Engineer: The target is a hydrolase from Capnocytophaga.

Target sequence: MKRFKWPLLLLVIGALGVACKNKGEALPPTEVQDTPAALSAERLQDSIQKLSDELAEERYFDIRFNEDSRYFFHENGIDDPEEFVRQQLMATNVTKDENHPLISYRPRRNAKFQINKIKLLNHRWVICDFSDGLDWGELLIKMTLNDDKTLSFDVLDQTLYVSEQKP

Starting nanobody, numbered sequentially: QVQLQESGGGLVQAGGSLRLSCVASGRSFILQRVVWFRQAPGKERKFVAAIDDNIVNYAESVKGRFTISRDNAKNTVHLQMNSLKPEDTAVYYCHSINKITFDEYWGKGTQVTVSS

In silico complex, binder last:
Amino acid sequence: MKRFKWPLLLLVIGALGVACKNKGEALPPTEVQDTPAALSAERLQDSIQKLSDELAEERYFDIRFNEDSRYFFHENGIDDPEEFVRQQLMATNVTKDENHPLISYRPRRNAKFQINKIKLLNHRWVICDFSDGLDWGELLIKMTLNDDKTLSFDVLDQTLYVSEQKP
Amino acid sequence: QVQLQESGGGLVQAGGSLRLSCVASGRSFILQRVVWFRQAPGKERKFVAAIDDNIVNYAESVKGRFTISRDNAKNTVHLQMNSLKPEDTAVYYCHSINKITFDEYWGKGTQVTVSS
Repeated sequence: MKRFKWPLLLLVIGALGVACKNKGEALPPTEVQDTPAALSAERLQDSIQKLSDELAEERYFDIRFNEDSRYFFHENGIDDPEEFVRQQLMATNVTKDENHPLISYRPRRNAKFQINKIKLLNHRWVICDFSDGLDWGELLIKMTLNDDKTLSFDVLDQTLYVSEQKP
Repeated sequence: QVQLQESGGGLVQAGGSLRLSCVASGRSFILQRVVWFRQAPGKERKFVAAIDDNIVNYAESVKGRFTISRDNAKNTVHLQMNSLKPEDTAVYYCHSINKITFDEYWGKGTQVTVSS
């Protein structure tokens, strides 16, 4: 009886606070715009769970969690697949020609297309962006590992993004 | 609204140097891609230099004299102009684009005058 009545008095005080929130806005939020209106442990846990779920979705296709892709590279003596692919793909930027060997679009003015950022998806596919500073685009690439440990790149698709307003 | 602002222009003797800067104001817009153009009086606007993340490109007329760089900490792009010539006299503009929305942003320009 004492144990139960004591917690009930504390709950009554908490219930009065909740009743104030139910009748409208908690304290006038316009006076404290940078401060959350009310801290709730449940709302914080819900937000943490949502962010964790979103992070798991973003990481779903990460090659670091793809055992089959990691096994493929390991069996071929490649310890750092991302760097291995990056070095060979970036090497295609070294050309005397106006046109990049993997990029079907022609550069404008005194500029050349170069591959910039690369995302290794698995042991078969890599995506990248490219730019000449004015126009930019993306490549979807299939890789083949040759017997001599070089990569052959087969561009499956590509797209170019251009400004409507030309300099 | 995002606006670009150039600074660092001025009058300089031939063989001198200037350092231009391009900054974005307003919303949180990351200057990852910047193109510098210049326009001399009575002439068409011409490409000078570009940076897109780590990719840099230069017009032939400025290679070896101009260097474009990005300061990620300050969200600023610089154009270091060395060995300036009278032919470099122009209004210099920085340009960027939002790669998702394709919104274009231009600065108002900064005058560079190189006297002989």

Analyst: All structures and effects on binding here are computed by a structure prediction model, not measured.

Engineer: The starting nanobody is our template. What happens with D to N at position 52, D to Y at 53 and F to G at 102?

Analyst: Predicted binding is much weaker. In the template's CDR2, D52 hydrogen-bonds to target S131, while D53 hydrogen-bonds to target N116 and forms a salt bridge with K117. F102 in CDR3 rests against target Y161. The mutant has no reliable placement, and the effects of losing the charges and the ring cannot be separated.

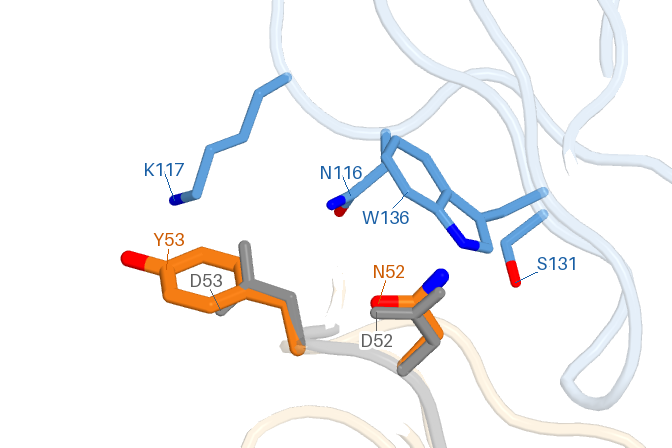
Binder mutations D52N and D53Y overlaid on the template pose near target N116, K117 and S131, with old side chains gray, new ones orange and target residues blue. Only one of the repeated predictions is pictured each time, with dashes for its possible hydrogen bonds; the text counts only contacts that most of the models share.

Engineer: What about A to L at position 59 with F to W at 102?

Analyst: That comes out behind in the prediction. A59 in CDR2 has no consistent target contact. A larger ring at 102 may fit poorly against target Y161, but the mutant's placement is uncertain and either mutation could be responsible.

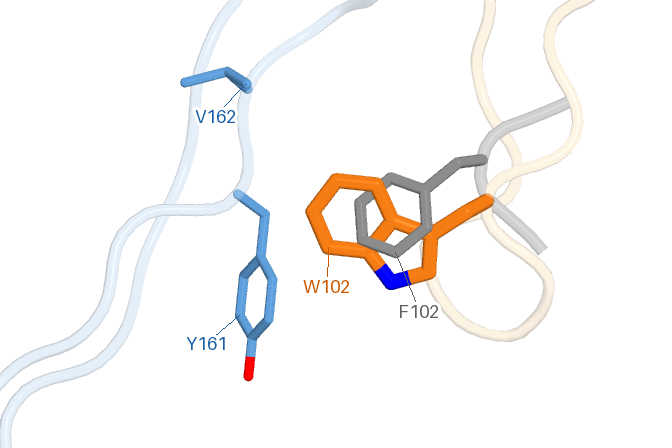
Binder F102W beside target Y161 and V162.

Engineer: And R to F at position 33 with K to F at 99?

Analyst: The modelled interface deteriorates sharply. R33 in CDR1 hydrogen-bonds to the backbone of target L134, and K99 in CDR3 lies against target W136. Phenylalanine's side chain cannot supply that hydrogen bond, which may contribute, though no dependable pose emerges.

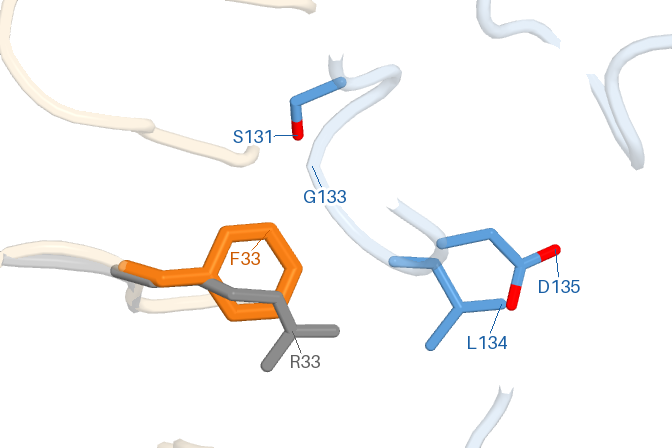
Binder R33F overlaid on the template pose near target G133 and L134.

Engineer: How does F to L at position 102 fare alone?

Analyst: Predicted affinity is higher, and this becomes the template. Leucine touches target Y161 just as phenylalanine did, so the contacts don't explain the gain. A smaller, nonaromatic hydrophobic side chain may simply fit more comfortably.

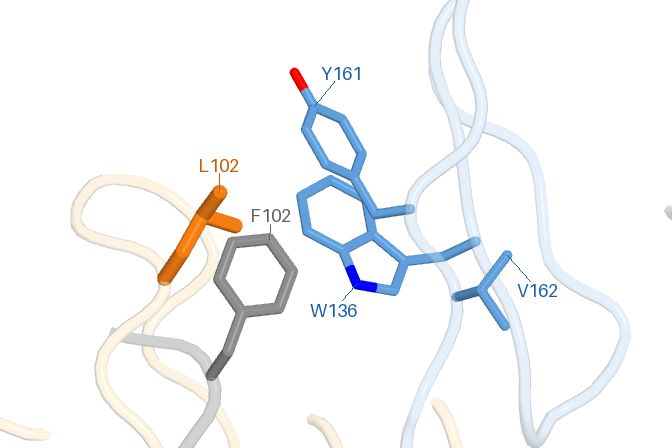
Binder F102L with target W136, Y161 and V162.

Engineer: With L102 in place, what about D to N at position 52, D to E at 53 and K to A at 99?

Analyst: They are expected to reduce affinity greatly, and the binder finds no clear position. Glutamate keeps the charge that pairs with target K117 but reaches farther. Asparagine neutralizes the residue facing target S131, and alanine removes most of the chain that lay against target W136. Any of these could matter.

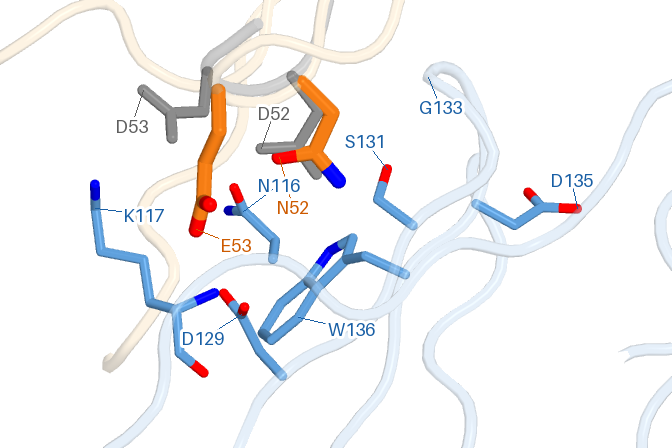
Binder D52N and D53E overlaid on the template pose near target N116, K117 and S131.

Engineer: Suppose we take R to P at position 33 and K to L at 99?

Analyst: This mutant falls far behind in the prediction. Proline cannot donate the hydrogen bond to target L134 and constrains the CDR1 backbone. Leucine offers target W136 a hydrophobic surface, but lacks lysine's reach and charge. Without a trustworthy pose, these remain possible causes.

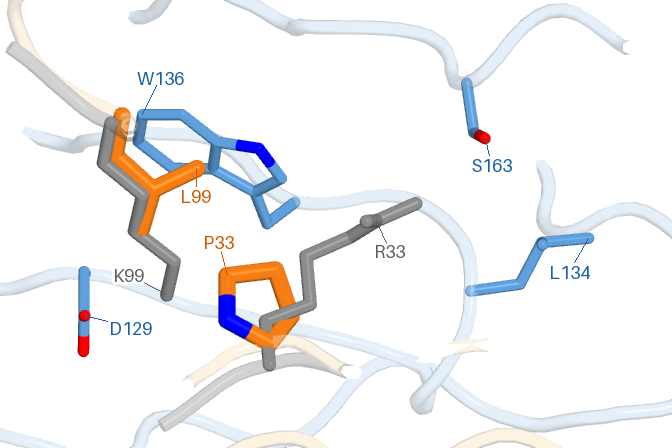
Binder R33P and K99L overlaid on the template pose near target L134 and W136.

Engineer: What do R to T at position 33, V to I at 35 and D to R at 53 do?

Analyst: Predicted affinity is far lower, with no settled pose. Threonine may be too short to reach the backbone of target L134, and isoleucine adds bulk where V35 already touches that leucine. Arginine at 53 would put a positive charge beside target K117, plausibly turning attraction into repulsion.

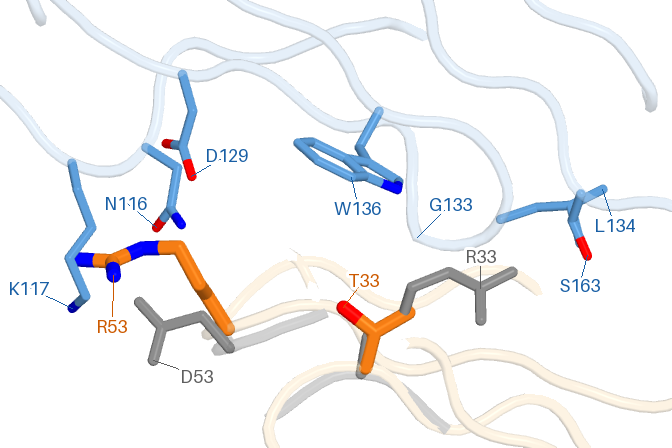
Binder D53R and R33T overlaid on the template pose near target N116, K117 and L134.

Engineer: How about A to L at position 50, I to S at 51 and K to E at 99?

Analyst: The prediction shows a large drop in affinity. In CDR2, A50 sits against target G133 and I51 only grazes it. Leucine may crowd that loop, while glutamate reverses the charge near target W136 and the acidic D129. The pose is too uncertain to distinguish these effects.

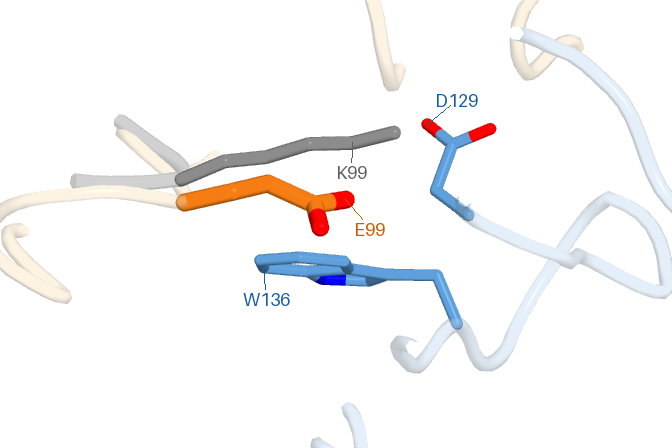
Binder K99E overlaid on the template pose near target D129 and W136.

Engineer: And Q to E at position 32 with N to L at 57?

Analyst: Binding is predicted to be much weaker, and the placement is unreliable. Q32 in CDR1 only brushes target N116 and K117, whereas N57 in CDR2 hydrogen-bonds to the backbone of target D132. Leucine's side chain cannot replace that bond.

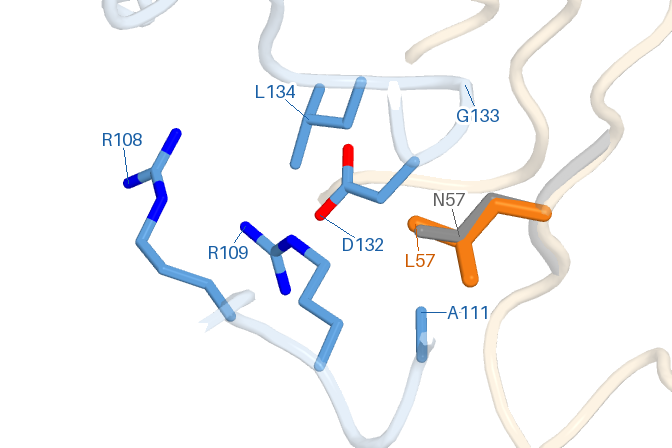
Binder N57L overlaid on the template pose near target D132, G133 and L134.

Engineer: At the same sites, what about Q to L at position 32 and N to I at 57?

Analyst: The modelled interface again deteriorates severely, with no convincing pose. Both mutants remove the amide that bonds to target D132, suggesting that position 57 needs a polar group. Both also replace Q32, however, so its role stays open.

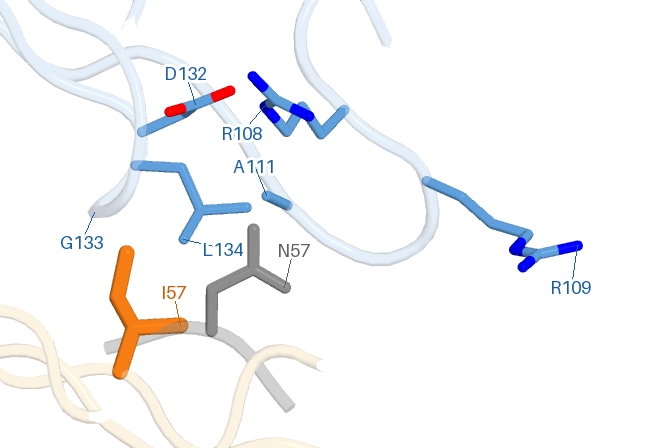
Binder N57I near target D132, G133 and L134.

Engineer: What comes of R to H at position 33 with D to N at 53?

Analyst: The pair is expected to enhance affinity, and both join the template. Histidine keeps the hydrogen bond to target L134's backbone with a more compact side chain. N53 gives up the salt bridge to target K117 but hydrogen-bonds to N116, so that charge pair appears dispensable here. Packing against target G133 also shifts from binder A50 to N57. Neither mutation can be credited alone.

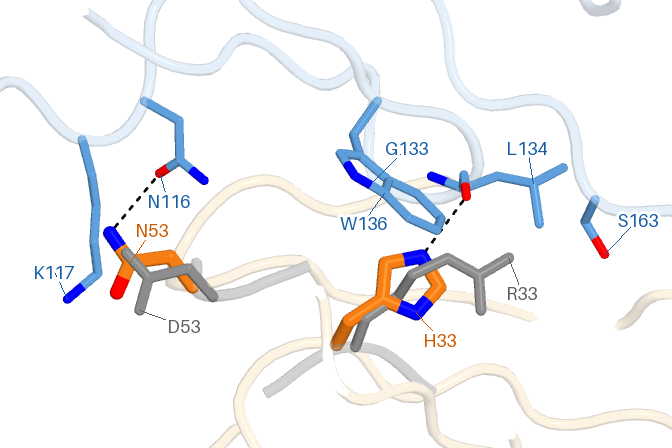
Binder R33H and D53N with target N116, K117 and L134.

Engineer: From there, what about V to T at position 56, I to M at 97 and I to S at 100?

Analyst: The modelled interface improves, and all three carry forward. In CDR3, I97 scarcely reached target W136, whereas the longer, flexible methionine lies against it. T56, like the valine before it, only skims target D132 and G133, and position 100 has no lasting contact either way. Binder N57 also gains contact with target L134. Methionine is a plausible contributor, but it isn't isolated.

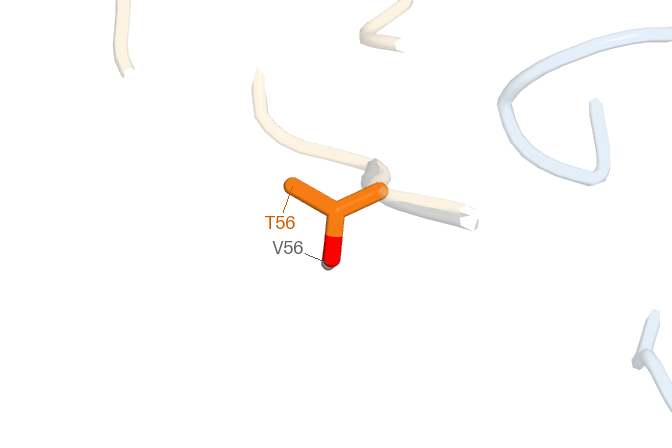
Binder V56T, with no target residue close enough to be drawn.

Engineer: How do D to Y at position 52, M to W at 97 and L to P at 102 compare?

Analyst: Predicted binding is weaker. Tyrosine touches more of the target and hydrogen-bonds to its D129, but gives up aspartate's bonds to N116 and S131. W97 still meets target W136, while P102 loses leucine's contacts with W136 and Y161. Binder H33 also loses its bond to target L134. The new contacts apparently don't make up for these losses.

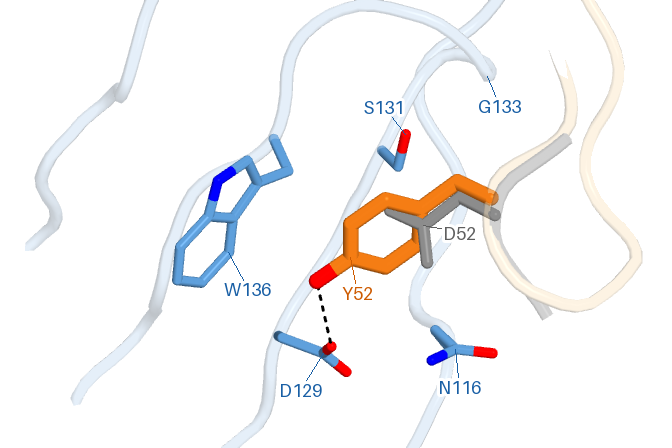
Binder D52Y among target N116, D129, S131 and W136.

Engineer: What about A to I at position 50 with D to M at 52?

Analyst: That comes out far behind in the prediction, without a credible pose. A50 now rests against target L134, where a branched side chain may not fit. Methionine cannot reproduce D52's hydrogen bonds to target N116 and S131.

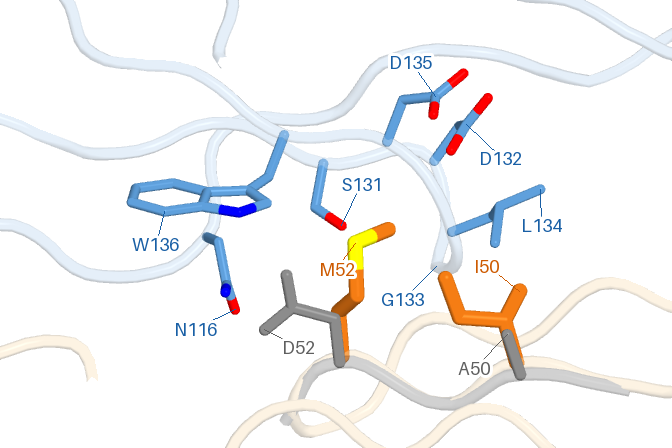
Binder D52M and A50I overlaid on the template pose near target N116, S131 and L134.

Engineer: And D to N at position 52 by itself?

Analyst: Predicted affinity is much lower, even though it removes a negative charge near target D129. N52 keeps the hydrogen bond to target S131 but loses the one to N116. Binder N57 loses contact with target L134, and L102 with W136, despite new contacts from binder I55 to target Q114 and binder W106 to target Q165. I infer that the carboxylate helps seat the whole binder, which would fit the other mutants that replace it.

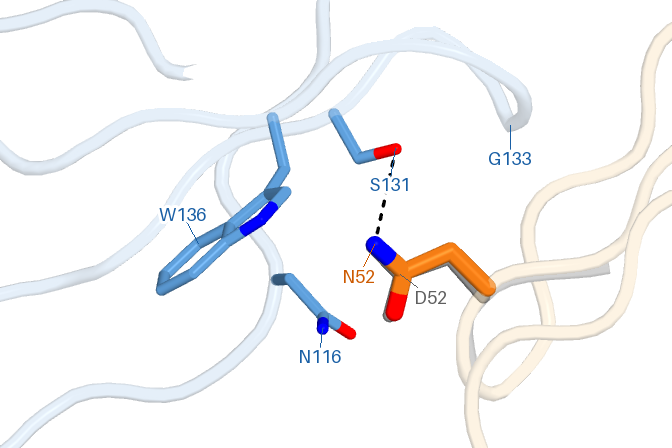
Binder D52N with target N116, S131, G133 and W136.

Engineer: What does L to M at position 102 do?

Analyst: Predicted binding is essentially unchanged, so the template keeps leucine. Methionine lies against the same target residues, W136 and Y161, suggesting that either medium-sized hydrophobic side chain suits this spot.

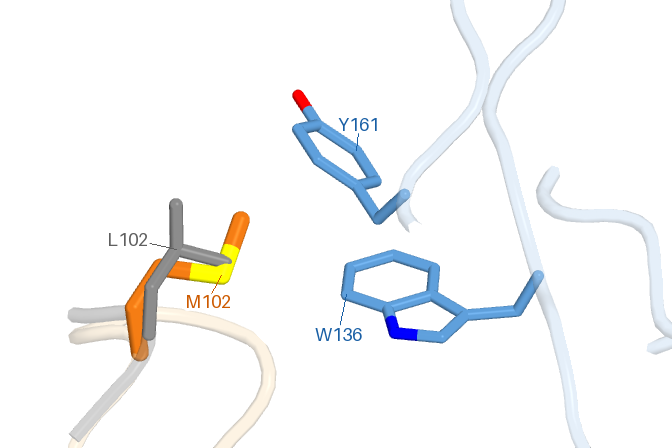
Binder L102M beside target W136 and Y161.

Engineer: Which design is best overall, and what does this target want?

Analyst: The best carries H33, N53, T56, M97, S100 and L102. Its predicted binding is much stronger than the starting nanobody's, with moderate confidence in the interface.

Final sequence: QVQLQESGGGLVQAGGSLRLSCVASGRSFILQHVVWFRQAPGKERKFVAAIDNNITNYAESVKGRFTISRDNAKNTVHLQMNSLKPEDTAVYYCHSMNKSTLDEYWGKGTQVTVSS

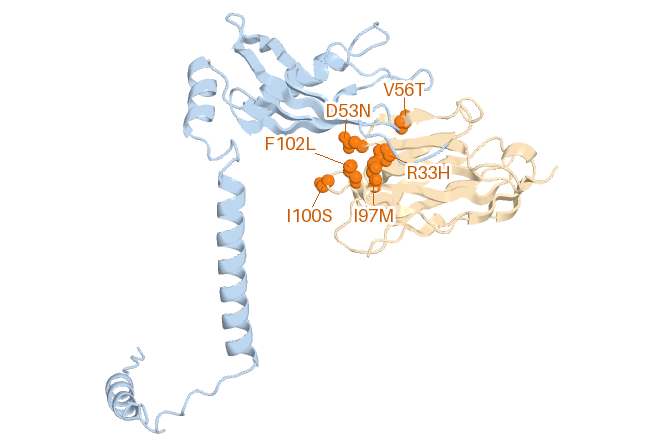
The final complex, with the target pale blue, the binder pale orange and side chains that differ from the start as orange spheres.

Analyst: The predictions favor polar groups along the target's N116 and its stretch from S131 to L134. Aspartate at binder position 52 has the clearest support, bonding to N116 and S131. Binder N53 also bonds to N116, H33 and N57 reach the backbone of L134 and D132, and Q32 bonds to target K117.

Around target L134, the favored design keeps binder V35 and A50 small, alongside framework F47. Target W136 is met by binder M97, K99 and L102, with K99 also forming a salt bridge to target D129. Position 102 covers target Y161 too, and does best with leucine or methionine.

The predictions argue most directly against replacing D52, even with asparagine. With less certainty, because these mutations came in combinations, they disfavor bulk at 50, a positive charge at 53, nonpolar residues at 33 or 57, and replacing K99.